# Side-chain replacements in an antibody Fv against a Thermoanaerobacter actin family protein

The starting design is an antibody Fv modelled against an actin family protein from Thermoanaerobacter, possibly a single domain of it. All structures and binding outcomes here come from computation, and none has been measured.

Target: MINDISPLVVDPGTGTVRCGTGYCSYTHIKVSHVGMLVAAEFYADFVIVNGGYDYISKVYDHAIAMVGTYSLTSFGINKAWEDISGPAYATLEWEGSTIGGYYTTTFRLMIIRWKR

Starting design: VH: EVKLHQSGAELVNPGASVKISCKAPGYTLKNDFIEWVKQRPGHGLEWIGEIFLYLGSANYNEKFKDKATFTADTSSNTAYMQLSSLTSDDSAVYYCAKNPEFYWGQGTTVTVSS VL: DIELTQSPSSMYASLGERVTITCKASQDVGYALNWFQQKPGKSPKTLIYHASKLQDGVPSRFSGSGSGQDYSLIISSLEFEDMGIYYCLQDKYLPLTFGGGTKLELK

Predicted complex (target, then binder):
Amino acid sequence: MINDISPLVVDPGTGTVRCGTGYCSYTHIKVSHVGMLVAAEFYADFVIVNGGYDYISKVYDHAIAMVGTYSLTSFGINKAWEDISGPAYATLEWEGSTIGGYYTTTFRLMIIRWKR
Amino acid sequence: EVKLHQSGAELVNPGASVKISCKAPGYTLKNDFIEWVKQRPGHGLEWIGEIFLYLGSANYNEKFKDKATFTADTSSNTAYMQLSSLTSDDSAVYYCAKNPEFYWGQGTTVTVSS
Amino acid sequence: DIELTQSPSSMYASLGERVTITCKASQDVGYALNWFQQKPGKSPKTLIYHASKLQDGVPSRFSGSGSGQDYSLIISSLEFEDMGIYYCLQDKYLPLTFGGGTKLELK
Repeated sequence: MINDISPLVVDPGTGTVRCGTGYCSYTHIKVSHVGMLVAAEFYADFVIVNGGYDYISKVYDHAIAMVGTYSLTSFGINKAWEDISGPAYATLEWEGSTIGGYYTTTFRLMIIRWKR
Repeated sequence: EVKLHQSGAELVNPGASVKISCKAPGYTLKNDFIEWVKQRPGHGLEWIGEIFLYLGSANYNEKFKDKATFTADTSSNTAYMQLSSLTSDDSAVYYCAKNPEFYWGQGTTVTVSS
Repeated sequence: DIELTQSPSSMYASLGERVTITCKASQDVGYALNWFQQKPGKSPKTLIYHASKLQDGVPSRFSGSGSGQDYSLIISSLEFEDMGIYYCLQDKYLPLTFGGGTKLELK
């Protein structure tokens, strides 16, 4: 089972937004999910370009908390630039057991930049 | 250790202009700004403004908007600050820094003769 | 403009002593608070960025904490090379603003 979470409108919270002509630069933006049995977060820096392609520059400071056991499988930027072939996106991925211990489940927390 | 490289010291006449360079190591695809800072004894540190390297777009401190002009050459990863109509108040050490993470240049001393 | 108030403005400390320098912002600057050191005749050297992240090449005796309006730089065990002036800097809001500095001297 995979849980994909993508913010549509970005509230900088404790992070920073800085805009100039043709762009807004977002720094230290929290990407998170909080559920009853699993919680995860990481931070991202990215640029929204007016009339152009968005770009993810950095992801960092991941954290995972869940009932049971888990192991991190990957954390990073999968595609830095949005373009005609697809979105810019980054993924925190882990495997864990939340029920009975008989099966492992793949979990994902993602940031996706796509103007579509 | 990452360091920015600035052009050398300048001794200039009042009313002249000076252009300071700041070469940033690394790549241009990051979410990076070059910050420009003035330091004088007794006046602390003052932010002059910044340039967003990816797009060459500048933000100026209102105090310096008629004094400083920023440009960038993304092919050489170099930012420039031009100071115009120099007076003795412009005598200072000028620093650049790459933001985020604030890697500083070595400073450029500008001395405006009397 | 965001005002950063550093305390103390100067201090004396002994080798091996734990040193704490504070920076209070006039508004919430989140994690956009940075600390740098400057020695006489030298360029600034960033110690801490994003309030608590240690810069590459900076000894682990340096740490930063805080968020919102109240921030601290901590030197866990003072060494001779740590003398100089320490500044905080916020970059959440334009214009970027600096603290007044804290001069750190050996007893």

Numbering is sequential along each chain, and binder residues are marked VH or VL. The Fv sits across several target strands and nearby loops. Target R18 lies between VH F33, VH E50 and VL L94, forming a salt bridge with the glutamate. CDR-H2 covers target Y23, V47 and W81, while VL meets the target's G13–G15 loop, H28 and D61. Each step is compared with the reference, the best design so far.

Step 1. With VH E101P and VL Y31R together, predicted affinity falls. VH E101, in CDR-H3, forms a salt bridge with target K58, and VL Y31, in CDR-L1, rests against target T14 and H28. Proline cannot pair with lysine, and arginine trades an aromatic ring for a flexible, charged chain. The variant has no reliable pose, and either replacement could be responsible.

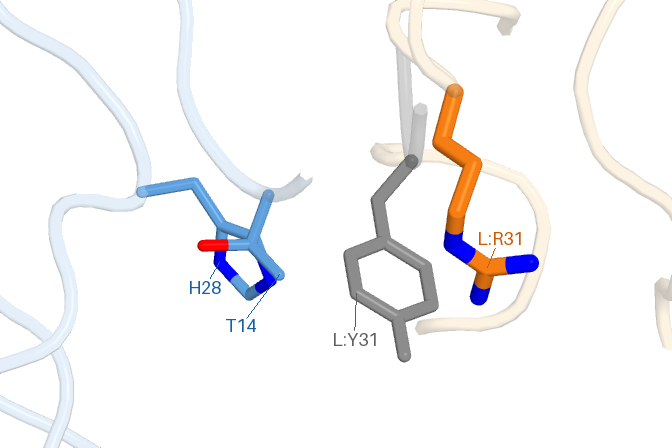
VL Y31R beside target T14 and H28, with the old side chain gray, the new one orange and target residues blue. Throughout, dashed lines are the polar contacts of just the one model drawn; a bond that most other predictions lack is treated as absent in the text.

Step 2. VH Y54N has a negative predicted effect. This CDR-H2 tyrosine lies against target W81. Asparagine is shorter and more polar, so it probably cannot cover the tryptophan as a ring does, although the new complex is too uncertain to show this.

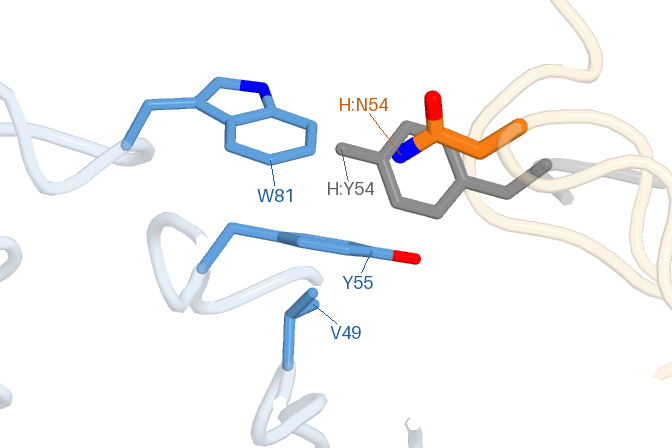
VH Y54N with target V49, Y55 and W81.

Step 3. Combining VH F52V with VL K92R lowers predicted affinity sharply. VH F52, in CDR-H2, touches target Y23 and V47, and VL K92, in CDR-L3, hydrogen-bonds to the backbone of target G13 and G15. Valine offers less nonpolar surface, while arginine keeps the charge but reshapes the tip. No dependable pose emerges, and the two effects cannot be separated.

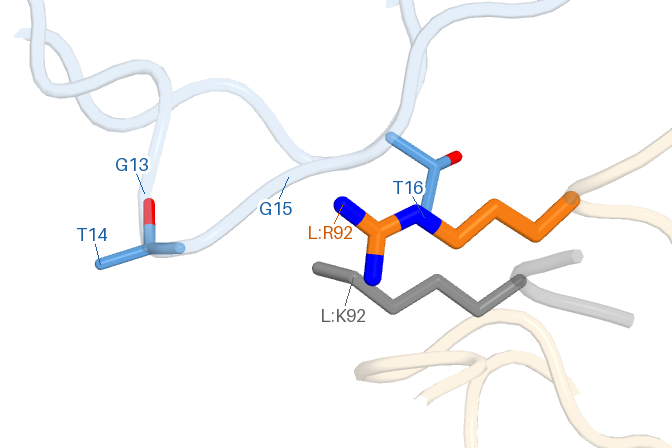
VL K92R with target G13, T14, G15 and T16.

Step 4. For VH N31I, the predicted effect is strongly negative. The CDR-H1 asparagine hydrogen-bonds to target S25 and the backbone of Y26 while leaning on V47. Isoleucine might suit the valine, but its side chain makes no hydrogen bonds. That is a plausible cause, though the variant cannot be placed with confidence.

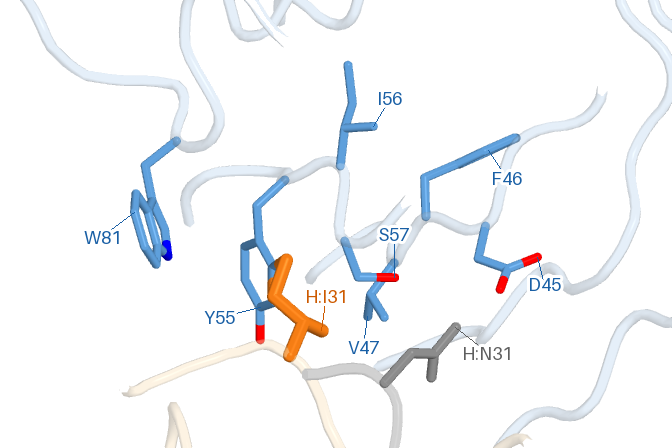
VH N31I among target residues including V47, Y55, S57 and W81.

Step 5. VL G30H leaves predicted affinity essentially unchanged. The CDR-L1 glycine only grazes target T14, and histidine merely brushes G13 and T14. This position seems to lie at the rim, where a larger side chain finds room but little to grip. The starting design remains the reference.

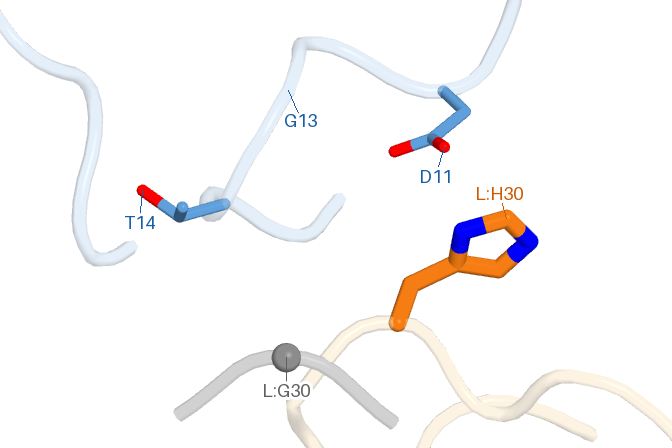
VL G30H with target D11, G13 and T14.

Step 6. When VH L29K accompanies VH L55Y, predicted affinity falls. VH L29, in CDR-H1, has no lasting contact with the target, whereas VH L55, in CDR-H2, sits against target Y23. Lysine could unsettle its own loop, or tyrosine could fit poorly at the interface. Without a trustworthy pose, both remain guesses.

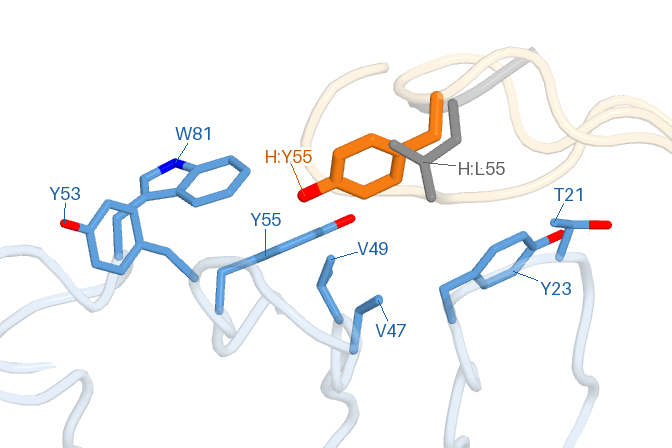
VH L55Y among target residues including Y23, V47 and V49.

Step 7. The pair VH F52W and VH N59Q gives a negative predicted effect. Both are in CDR-H2, where VH F52 meets target Y23 and V47 and VH N59 skims target R18, C19, G20 and Y23. Each replacement keeps the general chemistry but adds bulk, so crowding is possible. The model settles on no clear arrangement that would confirm it.

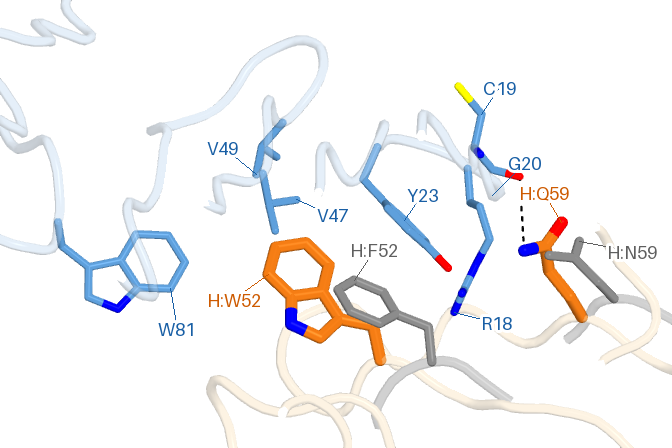
VH F52W and VH N59Q among target residues including R18, Y23 and V47.

Step 8. VL K53R brings a steep fall in predicted affinity. The CDR-L2 lysine forms a salt bridge with target D61, which arginine could in principle also make. The new pose is unreliable, so contacts do not explain the result. Conserving charge does not guarantee a harmless replacement.

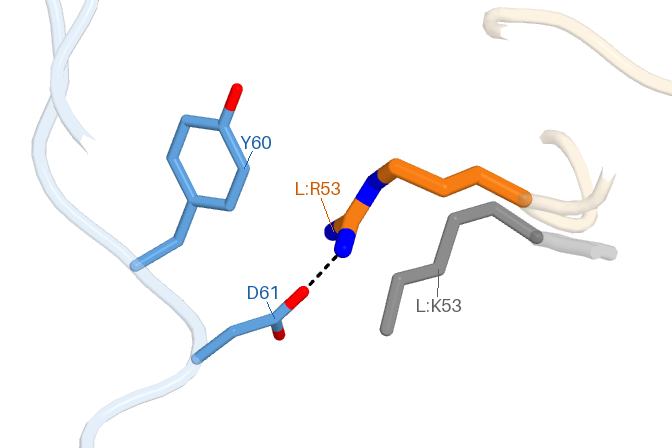
VL K53R with target Y60 and D61.

Step 9. With VL Y31T, predicted affinity rises sharply. Tyrosine simply packs against target T14 and H28. Threonine still touches H28 and now hydrogen-bonds to it and to the backbone of T14, while its own backbone also bonds to that of T14. The small polar residue probably lets CDR-L1 settle closer to the target loop. Elsewhere, VH K30 gains a backbone hydrogen bond to target Y55. This design becomes the reference.

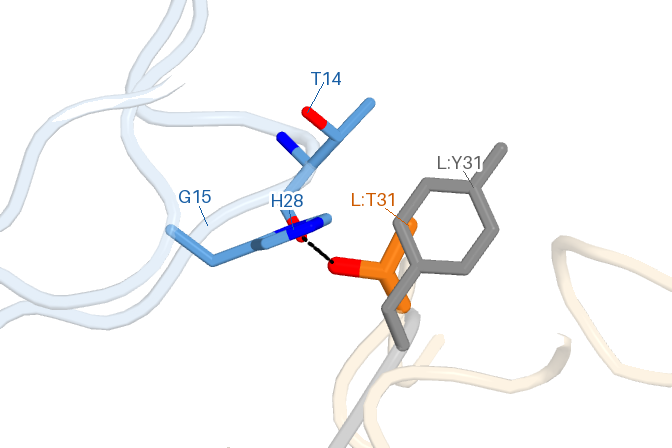
VL Y31T with target T14, G15 and H28.

Step 10. The predicted effect of VH N99Y is strongly negative. The CDR-H3 asparagine hardly reaches target R18, whereas tyrosine lies against it and hydrogen-bonds to T16 and R18. Meanwhile, VL T31 loses its hydrogen bond to target H28. These contacts do not account for so large a fall, though a bulky ring may strain the already well-covered site around R18.

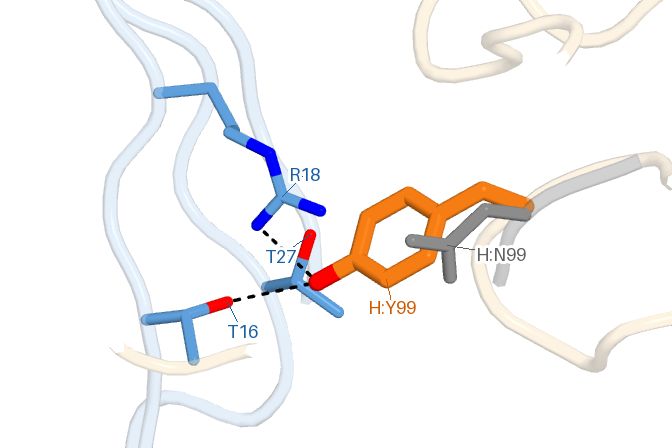
VH N99Y with target T16, R18 and T27.

Step 11. VH N31W sends predicted affinity far down. In the current reference, the asparagine hydrogen-bonds to target S25 and S57 and touches V47. Tryptophan gives these up to lie against target Y55 and W81. VH K30 also loses its hold on target Y55, and VH Y54 its contact with W81, suggesting that the ring displaces its neighbours. Together with step 4, this points to a need for a compact polar residue.

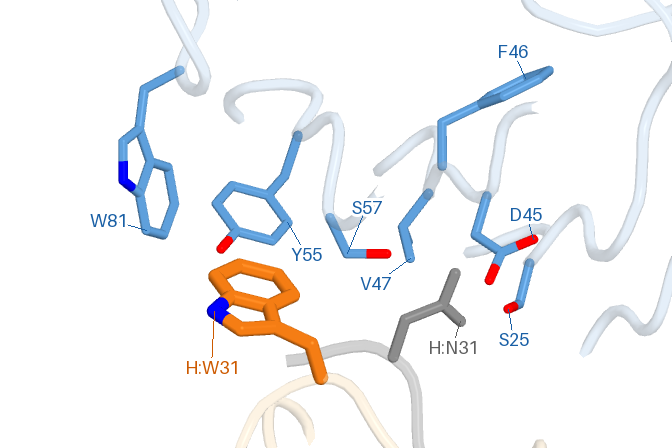
VH N31W among target residues including S25, Y55, S57 and W81.

Step 12. For VH L55F, the predicted effect is positive. Leucine touches target Y23, and phenylalanine keeps that contact while extending to V49. The ring likely covers more of this nonpolar strand surface. Tyrosine at this position in step 6 came with another replacement, so its hydroxyl cannot be singled out for blame. VH F55 joins the reference.

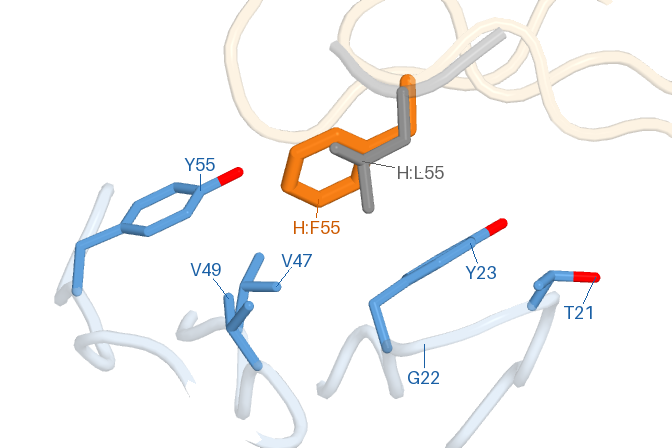
VH L55F among target residues including Y23, V47 and V49.

Step 13. Under VH F52R and VL K92R, predicted affinity falls a long way. VH F52 now rests on target Y23 and S25, and arginine trades this packing for a hydrogen bond to S25. VL R92 retains the bonds to the backbone of target G13 and G15. VH S57 gains a hydrogen bond to target Y23, but the VH E35 salt bridge to R18 disappears, as do the VH K30 bond to target Y55 and the VH P100 contact with T27. The interface appears to shift widely, and neither replacement is isolated as the cause.

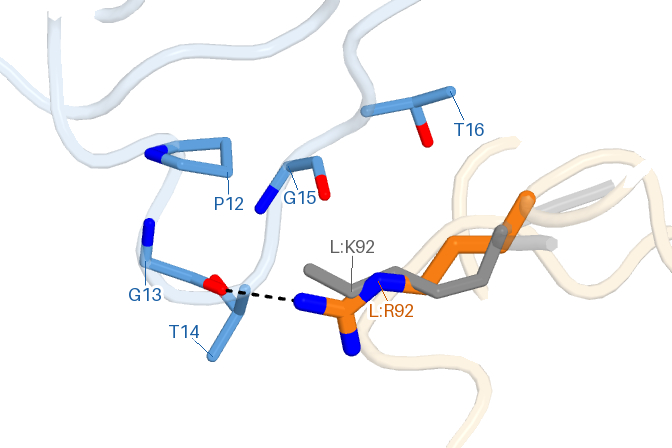
VL K92R with target P12, G13, T14, G15 and T16.

Step 14. VL K92H on its own has a large negative predicted effect. Lysine bonds to the backbone of target G13 and G15. Histidine keeps G15 and picks up T16 but lets go of G13, and VH P100 parts from target T27. Lysine's long reach and compact charged tip may suit this loop's carbonyls better than a short, mostly neutral ring.

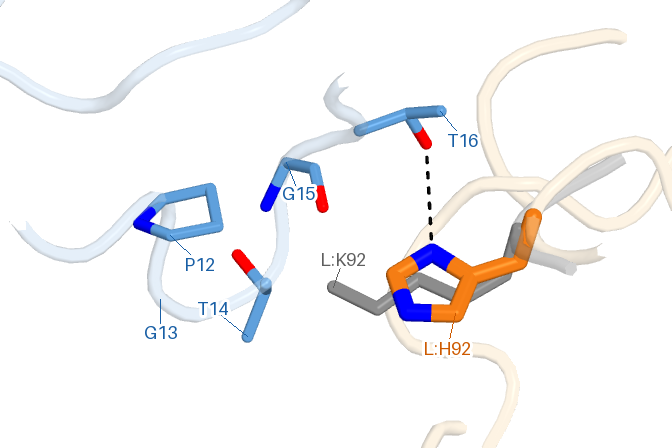
VL K92H with target P12, G13, T14, G15 and T16.

Step 15. With VH K30T and VL K53Y, predicted affinity rises. In CDR-H1, threonine preserves the backbone hydrogen bond to target Y55 and packs against Y55 and W81. In CDR-L2, tyrosine exchanges the salt bridge to target D61 for a hydrogen bond and lies across H28, Y60 and D61. VL T31 loses its hydrogen bond to H28, and VL H50 its contact with Y60. The new packing may outweigh these losses, but the credit cannot be divided. Both replacements enter the reference.

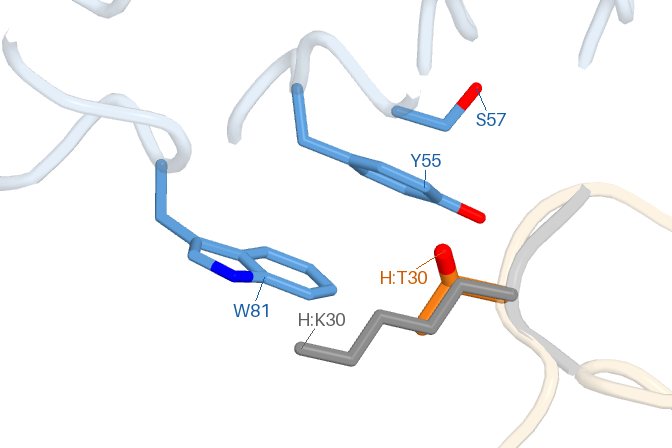
VH K30T with target Y55, S57 and W81.

Step 16. Pairing VH T30R with VH F52I makes predicted affinity fall. Arginine still touches target Y55 and W81, but bonds to the backbone of target Y53 in place of the bond to Y55. Isoleucine keeps target Y23 and loses S25. VH F55 gains contact with target V47, while VH N31 stops packing against target S57 and VH Y54 leaves target Y55. Either replacement might loosen the fit, and neither is kept.

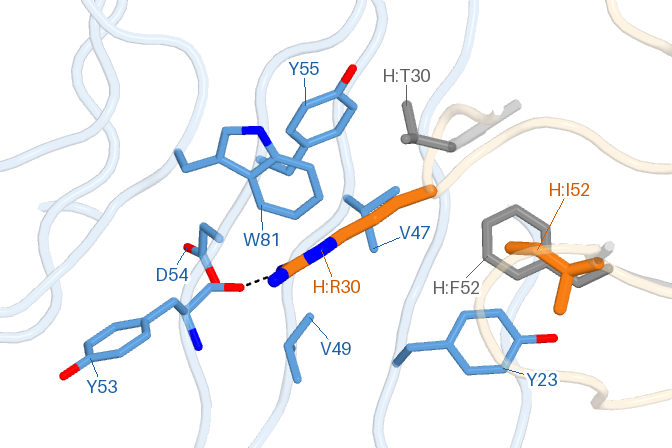
VH T30R and VH F52I among target residues including Y23, Y53, Y55 and W81.

The best design overall is the one from step 15, carrying VH K30T, VH L55F, VL Y31T and VL K53Y. Its interface is modelled with confidence, and its predicted affinity is far above that of the start.

Final design: VH: EVKLHQSGAELVNPGASVKISCKAPGYTLTNDFIEWVKQRPGHGLEWIGEIFLYFGSANYNEKFKDKATFTADTSSNTAYMQLSSLTSDDSAVYYCAKNPEFYWGQGTTVTVSS VL: DIELTQSPSSMYASLGERVTITCKASQDVGTALNWFQQKPGKSPKTLIYHASYLQDGVPSRFSGSGSGQDYSLIISSLEFEDMGIYYCLQDKYLPLTFGGGTKLELK

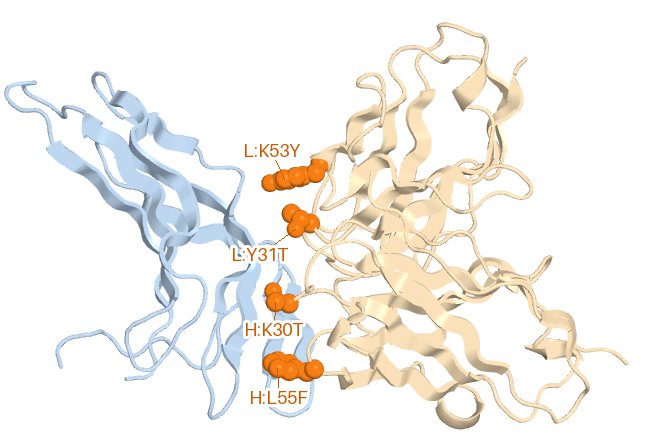
The whole final complex, with the target pale blue, the binder pale orange and side chains that differ from the start as orange spheres.

Against this target, the predictions favor aromatic side chains over the patch formed by Y23, V49, Y55 and W81, supplied by VH F52, F55 and Y54. Every variant without VH F52 fares worse, though each carries another replacement too. Target R18 is held by the acidic VH E35 and E50, with VH F33, VL L94 and the backbone of VL D91 around it, while VH E101 pairs with target K58. These residues persist in the final design but are not tested singly.

At the polar sites, the predictions favor a close fit: asparagine at VH 31 for target S25 and S57, threonine at VL 31 for the T14 backbone, and lysine at VL 92 for the G13 and G15 backbone. Threonine at VH 30 and tyrosine at VL 53 are favored as a pair, suggesting that the surface around target D61 does not require a positive charge.

The modelled results argue against hydrophobic side chains at VH 31, tyrosine at VH 99, asparagine at VH 54, histidine at VL 92 and arginine at VL 53. New contacts alone are a poor guide, because a replacement can add them while disturbing those its neighbours already make.